Mutating a minibinder against an acyl-CoA thioesterase

The target is an acyl-CoA thioesterase from Bdellovibrionota: MNDYILTYRKLVMPDDLNHAKTLFGGRLLQWADEAAVIYAMCQIGSKSIVTLKMSEVLFKNPARSGDVLEFWTRKGRVGKSSLVVECVVIRKTVQAPQELPTPPAVKEDKFKNPENIILSCDFSFVHVDEDGRPAPHKLAKG

The starting minibinder is: SSVKSFLVNKKEKTHYVDIDGVKFEVDIKELIKKREEGVSAVSLDVYDKKRKRRYIAFVFVEPVEDPDYVSVNIFLKPQ

This is the structural model for those sequences.
Amino acid sequence: MNDYILTYRKLVMPDDLNHAKTLFGGRLLQWADEAAVIYAMCQIGSKSIVTLKMSEVLFKNPARSGDVLEFWTRKGRVGKSSLVVECVVIRKTVQAPQELPTPPAVKEDKFKNPENIILSCDFSFVHVDEDGRPAPHKLAKG
Amino acid sequence: SSVKSFLVNKKEKTHYVDIDGVKFEVDIKELIKKREEGVSAVSLDVYDKKRKRRYIAFVFVEPVEDPDYVSVNIFLKPQ
């Protein structure tokens, strides 16, 4: 089952581009981190998290000005105090308006076209107490 | 948090980085090797003694037109 949820959207603007007119990778990672943090805070029910690391960042396709990027996140490995957030960034296909109701997009269909996958990465977070030490979270272990 | 990008000669082993007073070193040869192995970015823990604050840096390289150089890209985030 595909349990990704859409956590964040960004429009790529000219100021986000390098001299080759593609989105700066660092800017993209900043946005993905924001999506992952939002997801993690909501899943844990706490703002008290720290980032341990980002694993295996794969820049699959470039993004350009005018692209609408969707940041899809899901729960990965769950430890006692830790949570991995899996993030996939998709270029949204902009469709013409339709006269009939459009059925809801199935999340799996968004991942079928490899040309629209911009980035995949994982973020490892730790829930912490007031002293900054690891503290158990309420998520069920997977 | 800060996003920075700059060009570095591939022959450099270590490059000093200073982002708004936050200072650390980046191993260019290691980053190039990791990219060739399919590993795109590394995470670095950075402690700024002046501000008494921890940062995490996500660092990666990208190819550029000049084959002697790479673009070093950094996302620096306060913890």

All structures and binding effects described here are computed, and none has been measured.

The first variant is p.Val39Arg/p.Gln79Met. The binder's Val39 has no steady contact with the target, while its terminal Gln79 hydrogen-bonds to the backbone of target Thr51. With both mutations in place, the binder is predicted to bind about as well as before. Arg39 finds no partner either, and Met79 only grazes target Ile49, Val50 and Thr51, so the lost glutamine bond seems to matter little here. The starting design remains the parent sequence.

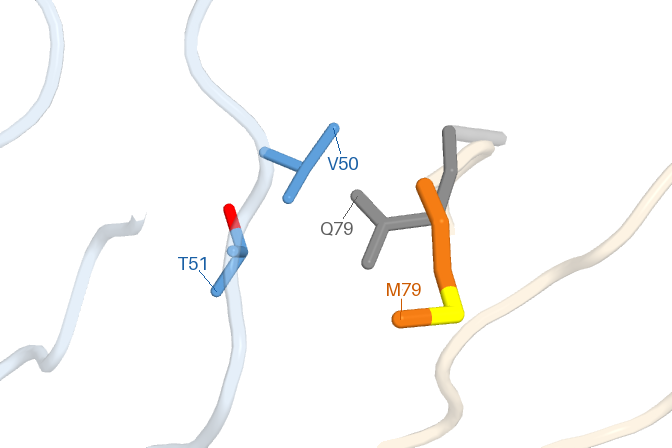
p.Gln79Met beside target Val50 and Thr51, with the old side chain in gray, the new one in orange and target residues in blue. Here and below, any dashes link polar atoms that lie close in one sampled model; the description keeps to bonds found in a majority of the models.

Next comes p.Phe60Ala, which removes a ring lying against target Gly25, Gly26, Leu29 and Phe59. Once it is introduced, the predicted interaction strengthens greatly. Ala60 still touches Gly25 and Phe59. Binder Ala41 gains a backbone hydrogen bond with target Val57, and binder Lys34 a salt bridge with target Glu56, although the binder's first strand gives up some contacts. The ring probably held the two proteins apart, and a methyl lets their strands pair more closely. This variant becomes the parent sequence.

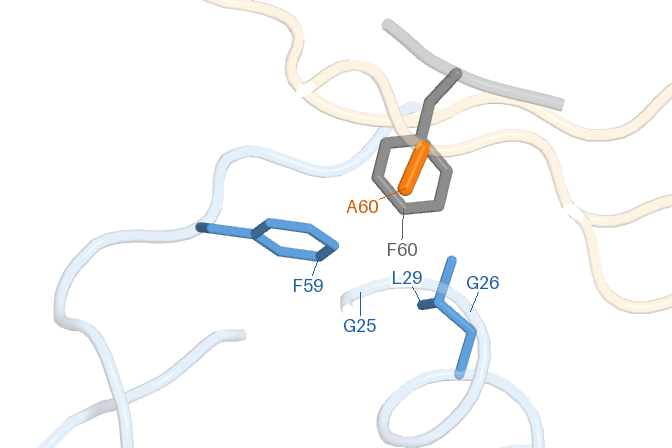
p.Phe60Ala with target Gly25, Gly26, Leu29 and Phe59.

In p.Val39Ala/p.Lys77Ile, the valine being replaced now rests on target Glu56, and the lysine forms a salt bridge with target Asp33 and a hydrogen bond to Thr51. The pair is a large setback for predicted binding. Ala39 still reaches Glu56, but Ile77 hardly meets Asp33, and binder Ile56 and Gln79 lose contacts around target Thr51. Losing the lysine's polar bonds is the likelier cause, though the two mutations are not separated.

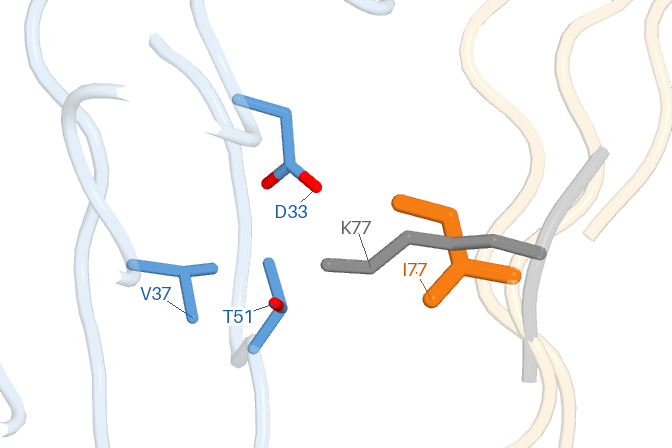
p.Lys77Ile with target Asp33, Val37 and Thr51.

The variant p.Val3Leu/p.Phe75Tyr alters two residues facing a target helix: Val3 lies on its Gly26 and Arg27, and Phe75 on its Gly26 and Gln30. What these mutations do, in the model, is boost binding. Both new side chains keep the same partners, so the contacts do not explain the gain, and neither mutation can claim it alone. Both join Ala60 in the parent sequence.

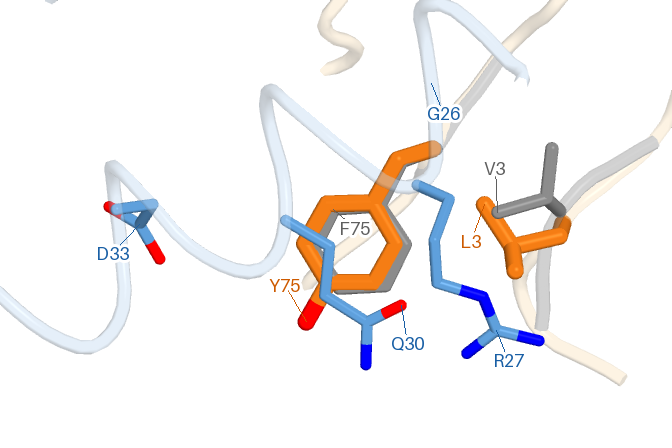
p.Val3Leu/p.Phe75Tyr with target Gly26, Arg27, Gln30 and Asp33.

With p.Asn73Leu, the binder exchanges an amide that touches target Phe24 and hydrogen-bonds to the backbone of Gly26. Its predicted grip loosens sharply. Leu73 keeps the Phe24 contact but cannot form the bond, and binder Ala60 and Tyr75 come away from target Gly25 and Gly26. Backbone groups at the start of a helix need polar partners, and covering them with a branched hydrocarbon is probably costly.

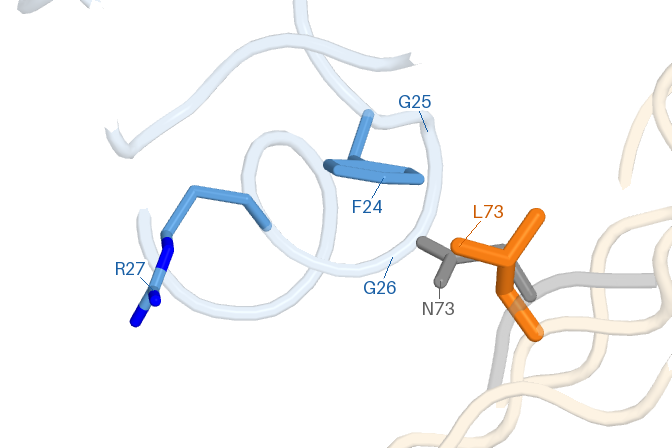
p.Asn73Leu with target Phe24, Gly25, Gly26 and Arg27.

The next pair, p.Leu3Phe/p.Ala60His, puts rings in place of the leucine on target Gly26 and Arg27 and the alanine on Gly25 and Phe59. The computed verdict on binding is unfavorable. Phe3 adds a contact with target Phe24 and His60 keeps the alanine's partners, but binder Ser40 loses its hold on target Leu58 and Phe59. I suspect the histidine brings back the crowding that Phe60 appeared to cause.

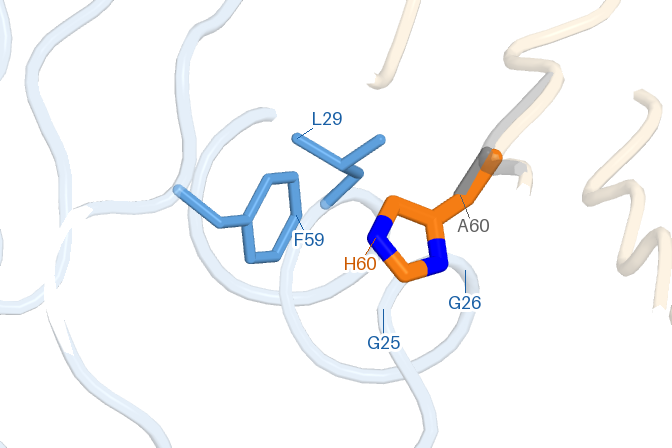
p.Ala60His with target Gly25, Gly26, Leu29 and Phe59.

In p.Gly38Ala/p.Glu62Asp, the glycine only brushes target Leu58, whereas the glutamate hydrogen-bonds to target Asn18 and the backbone of Gly25. With these in place, the binder is expected to bind less well. Ala38 stays peripheral, and Asp62 loses both bonds and merely skims target Phe59. Aspartate has the same charge but appears too short, although replacing a loop glycine may carry its own cost.

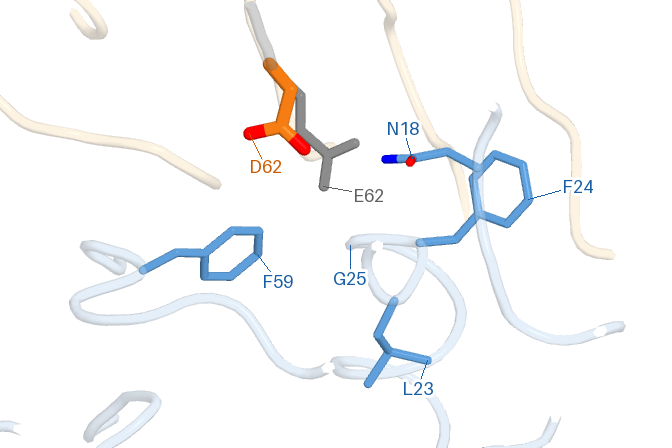
p.Glu62Asp with target Asn18, Leu23, Phe24, Gly25 and Phe59.

The variant p.Ala41Leu/p.Glu62Ala removes that same glutamate and enlarges the alanine that pairs with the backbone of target Val57 and touches Phe59. Once both are introduced, the modelled interaction weakens severely. Leu41 reaches target Leu29, Met54 and Val57, but the binder shifts, losing the backbone bonds from its residues 40 and 41 to Val57 and the salt bridge from its Lys34. Ala62 has no steady contact. The leucine may wedge the strands apart, compounding the loss of the glutamate.

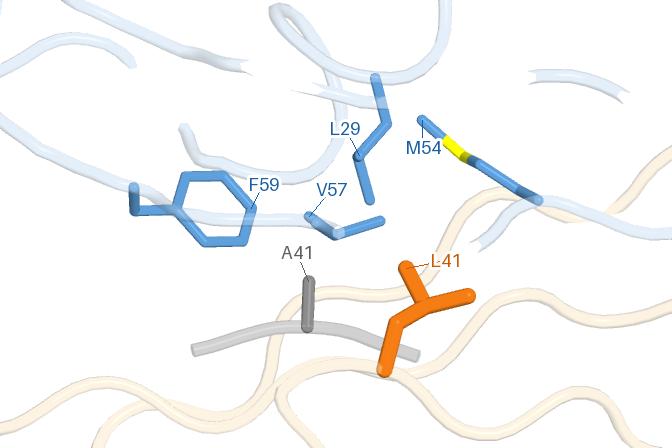
p.Ala41Leu with target Leu29, Met54, Val57 and Phe59.

Then comes p.Ser43Ala/p.Lys77Arg. Binder Ser43 hydrogen-bonds to the backbone of target Met54, and Lys77 engages target Asp33 and Thr51. Together the mutations are a predicted setback for binding. Arg77 preserves the lysine's salt bridge and hydrogen bond, whereas Ala43 touches Met54 without bonding to it. Binder Gln79 also loses its backbone pairing with Thr51. The missing hydroxyl is a reasonable suspect, but the bulkier arginine may contribute.

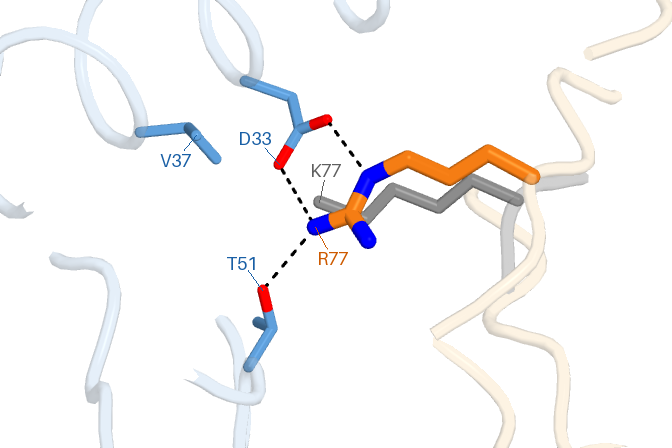
p.Lys77Arg with target Asp33, Val37 and Thr51.

The single mutation p.Ser43Leu again replaces the serine bonded to target Met54. Its effect is to reduce predicted binding drastically. Leu43 lies against Met54 with no hydrogen bond, binder Ile56 leaves target Lys53, and binder Gln79 again loses its backbone pairing. Taken with the alanine variant, this suggests that the edge of the target strand wants a hydroxyl, and that added bulk makes its absence worse.

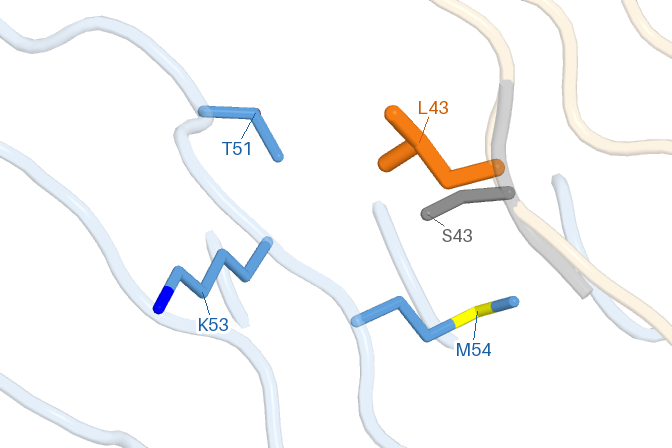
p.Ser43Leu with target Thr51, Lys53 and Met54.

In p.Ile56Leu/p.Tyr75Leu, the isoleucine sits on target Thr51 and Lys53, and the tyrosine on Gly26 and Gln30. The variant's computed grip loosens. Leu56 keeps both partners, but Leu75 touches only Gln30, and binder Gln79 loses its backbone pairing with Thr51. A flat ring may cover the helix better, or the beta-branched isoleucine may better support its strand; this pair cannot distinguish the two.

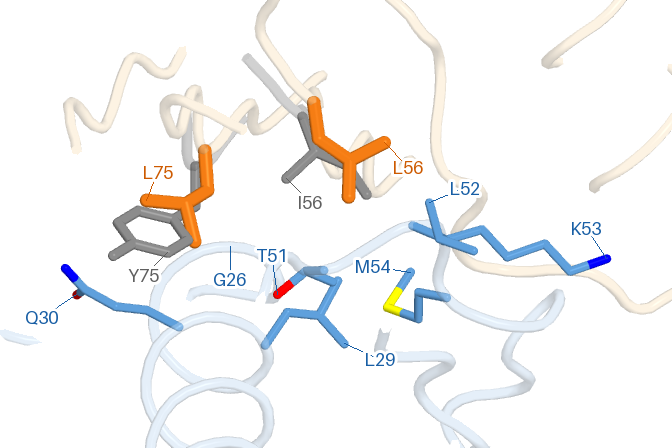
p.Ile56Leu/p.Tyr75Leu with target Gly26, Gln30, Thr51 and Lys53 among the residues drawn.

The variant p.Val39Ile/p.Glu62Leu changes the valine on target Glu56 and the glutamate bonded to Asn18 and Gly25. For predicted binding, the verdict is unfavorable. Ile39 keeps its contact, while Leu62 trades the hydrogen bonds for packing against target Phe59. Every variant lacking Glu62 has fared worse, which points to a need for a long polar side chain, although each carries a second mutation.

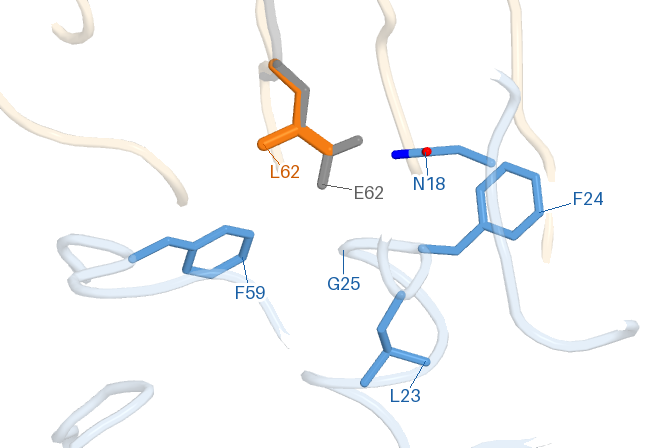
p.Glu62Leu with target Asn18, Leu23, Phe24, Gly25 and Phe59.

Next, p.Phe58Leu shrinks a residue that contacts target Leu29, Asp33, Met54 and Phe123. With it in place, the binder plausibly binds much the same, according to the prediction. Leu58 retains Leu29 and Met54, so covering this hydrophobic pair seems sufficient. Binder Glu62 loses its bond to target Asn18 without evident penalty, suggesting that this bond is dispensable. The parent sequence keeps Phe58.

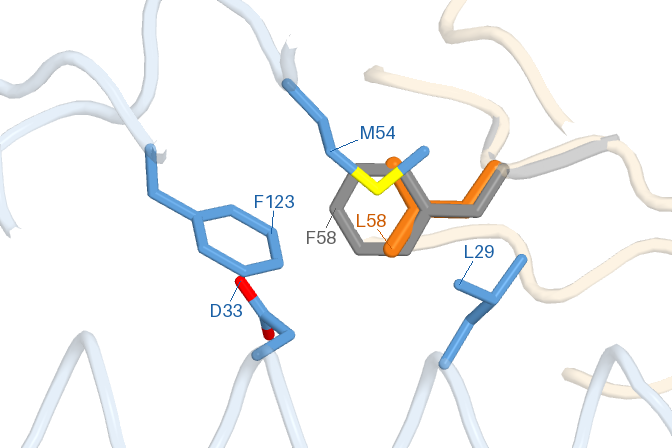
p.Phe58Leu with target Leu29, Asp33, Met54 and Phe123.

The mutation p.Asn73Ser returns to the asparagine that touches target Phe24 and bonds to the backbone of Gly26. Once it is introduced, the computed interaction persists essentially unaltered. Ser73 gives up Phe24 but keeps the hydrogen bond, the reverse of what leucine did. The polar bond therefore looks more important than the packing. Asn73 stays in the parent sequence.

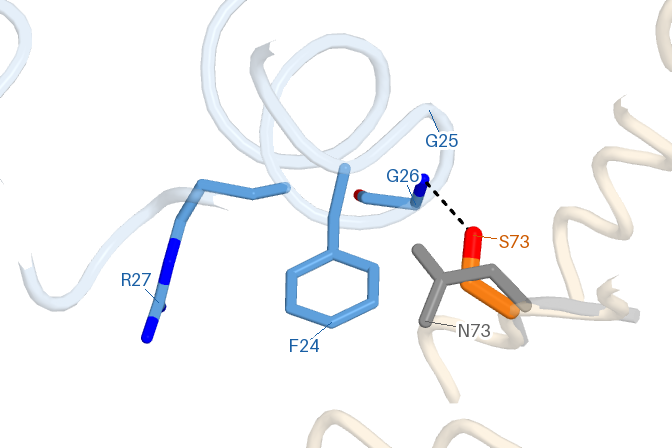
p.Asn73Ser with target Phe24, Gly25, Gly26 and Arg27.

In p.Ala41Arg/p.Tyr75Phe, the alanine paired with target Val57 and touching Phe59 grows, and the tyrosine on target Gly26 and Gln30 reverts to its starting identity. This is a major setback for modelled binding. Phe75 keeps the same partners. Arg41 retains the backbone bond and reaches target Leu29, but it leaves Phe59, and binder Ser40 loses Leu58 and Phe59. A long, charged side chain probably suits this tight hydrophobic spot poorly, though the lost tyrosine hydroxyl may share the blame.

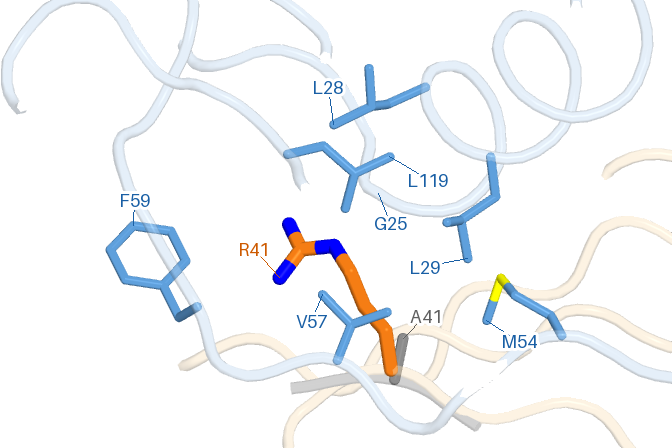
p.Ala41Arg with target Leu29, Met54, Val57 and Phe59 among the residues drawn.

Here p.Leu3Phe appears alone, replacing the leucine on target Gly26 and Arg27. It leaves predicted binding about as it was, and is not carried forward. Phe3 adds target Phe24, while binder Tyr75 slips off Gly26, perhaps an even trade. This makes His60 the likely source of the loss when the two were combined.

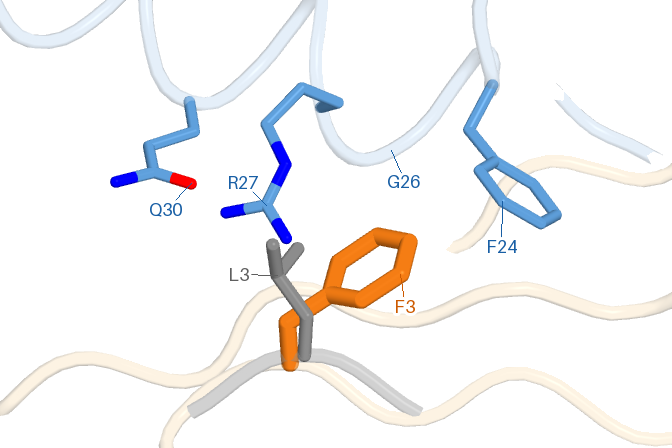
p.Leu3Phe with target Phe24, Gly26, Arg27 and Gln30.

The mutation p.Lys77Glu reverses the charge of the residue bonded to target Asp33 and Thr51. The binder's predicted grip loosens. Glu77 makes neither bond and places a negative charge near Asp33, and binder Gln79 loses its backbone pairing with Thr51. With no second mutation involved, this is the clearest evidence that the site prefers a positive partner.

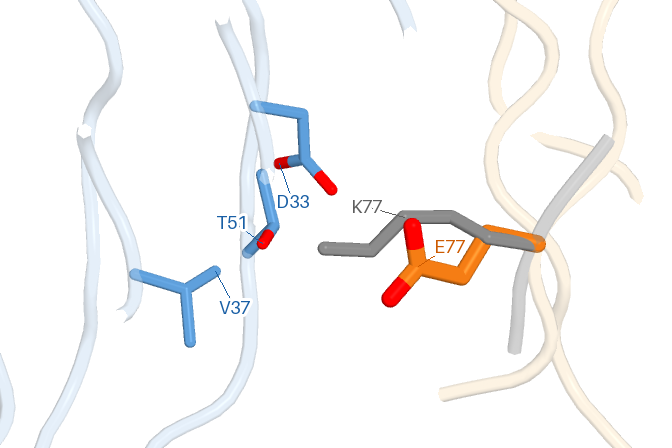
p.Lys77Glu with target Asp33, Val37 and Thr51.

The best design overall is p.Val3Leu/p.Phe60Ala/p.Phe75Tyr, which has a confidently modelled interface and is predicted to bind far better than the starting design.

Its sequence is: SSLKSFLVNKKEKTHYVDIDGVKFEVDIKELIKKREEGVSAVSLDVYDKKRKRRYIAFVAVEPVEDPDYVSVNIYLKPQ

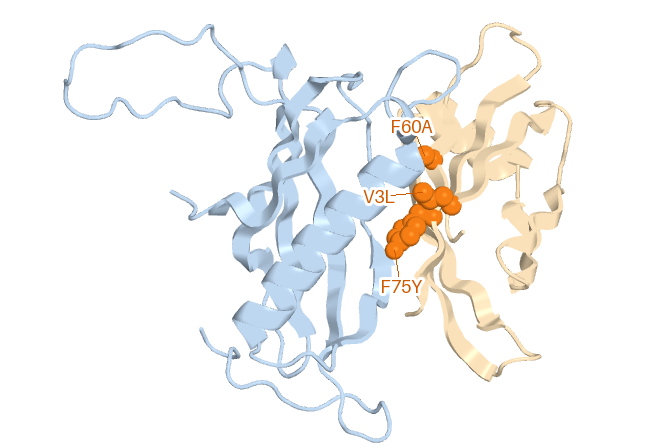
The final complex, with the target in pale blue, the binder in pale orange and the side chains that differ from the start as orange spheres.

The predictions favor a binder that lies close along the target strand from Thr51 to Phe59, with binder Ser40 and Ala41 pairing with the backbone of Val57. Small side chains seem to permit this: alanine at binder position 60 gives the largest gain, and both variants that enlarge position 41 fare much worse. Polar groups are favored opposite exposed target backbone, namely serine at 43 for Met54, asparagine or serine at 73 for Gly26 and, less certainly, glutamate at 62 for Gly25. Target Asp33 is best met by lysine at 77.

Hydrophobic packing appears more forgiving. Binder position 58 accepts phenylalanine or leucine over target Leu29 and Met54, and position 3 accepts either over Gly26 and Arg27, with Tyr75 alongside and Ile56 on target Thr51 and Lys53. The predictions argue against bulk at binder positions 41 and 60, leucine in place of the hydrogen-bonding residues at 43 and 73, and a negative charge facing target Asp33.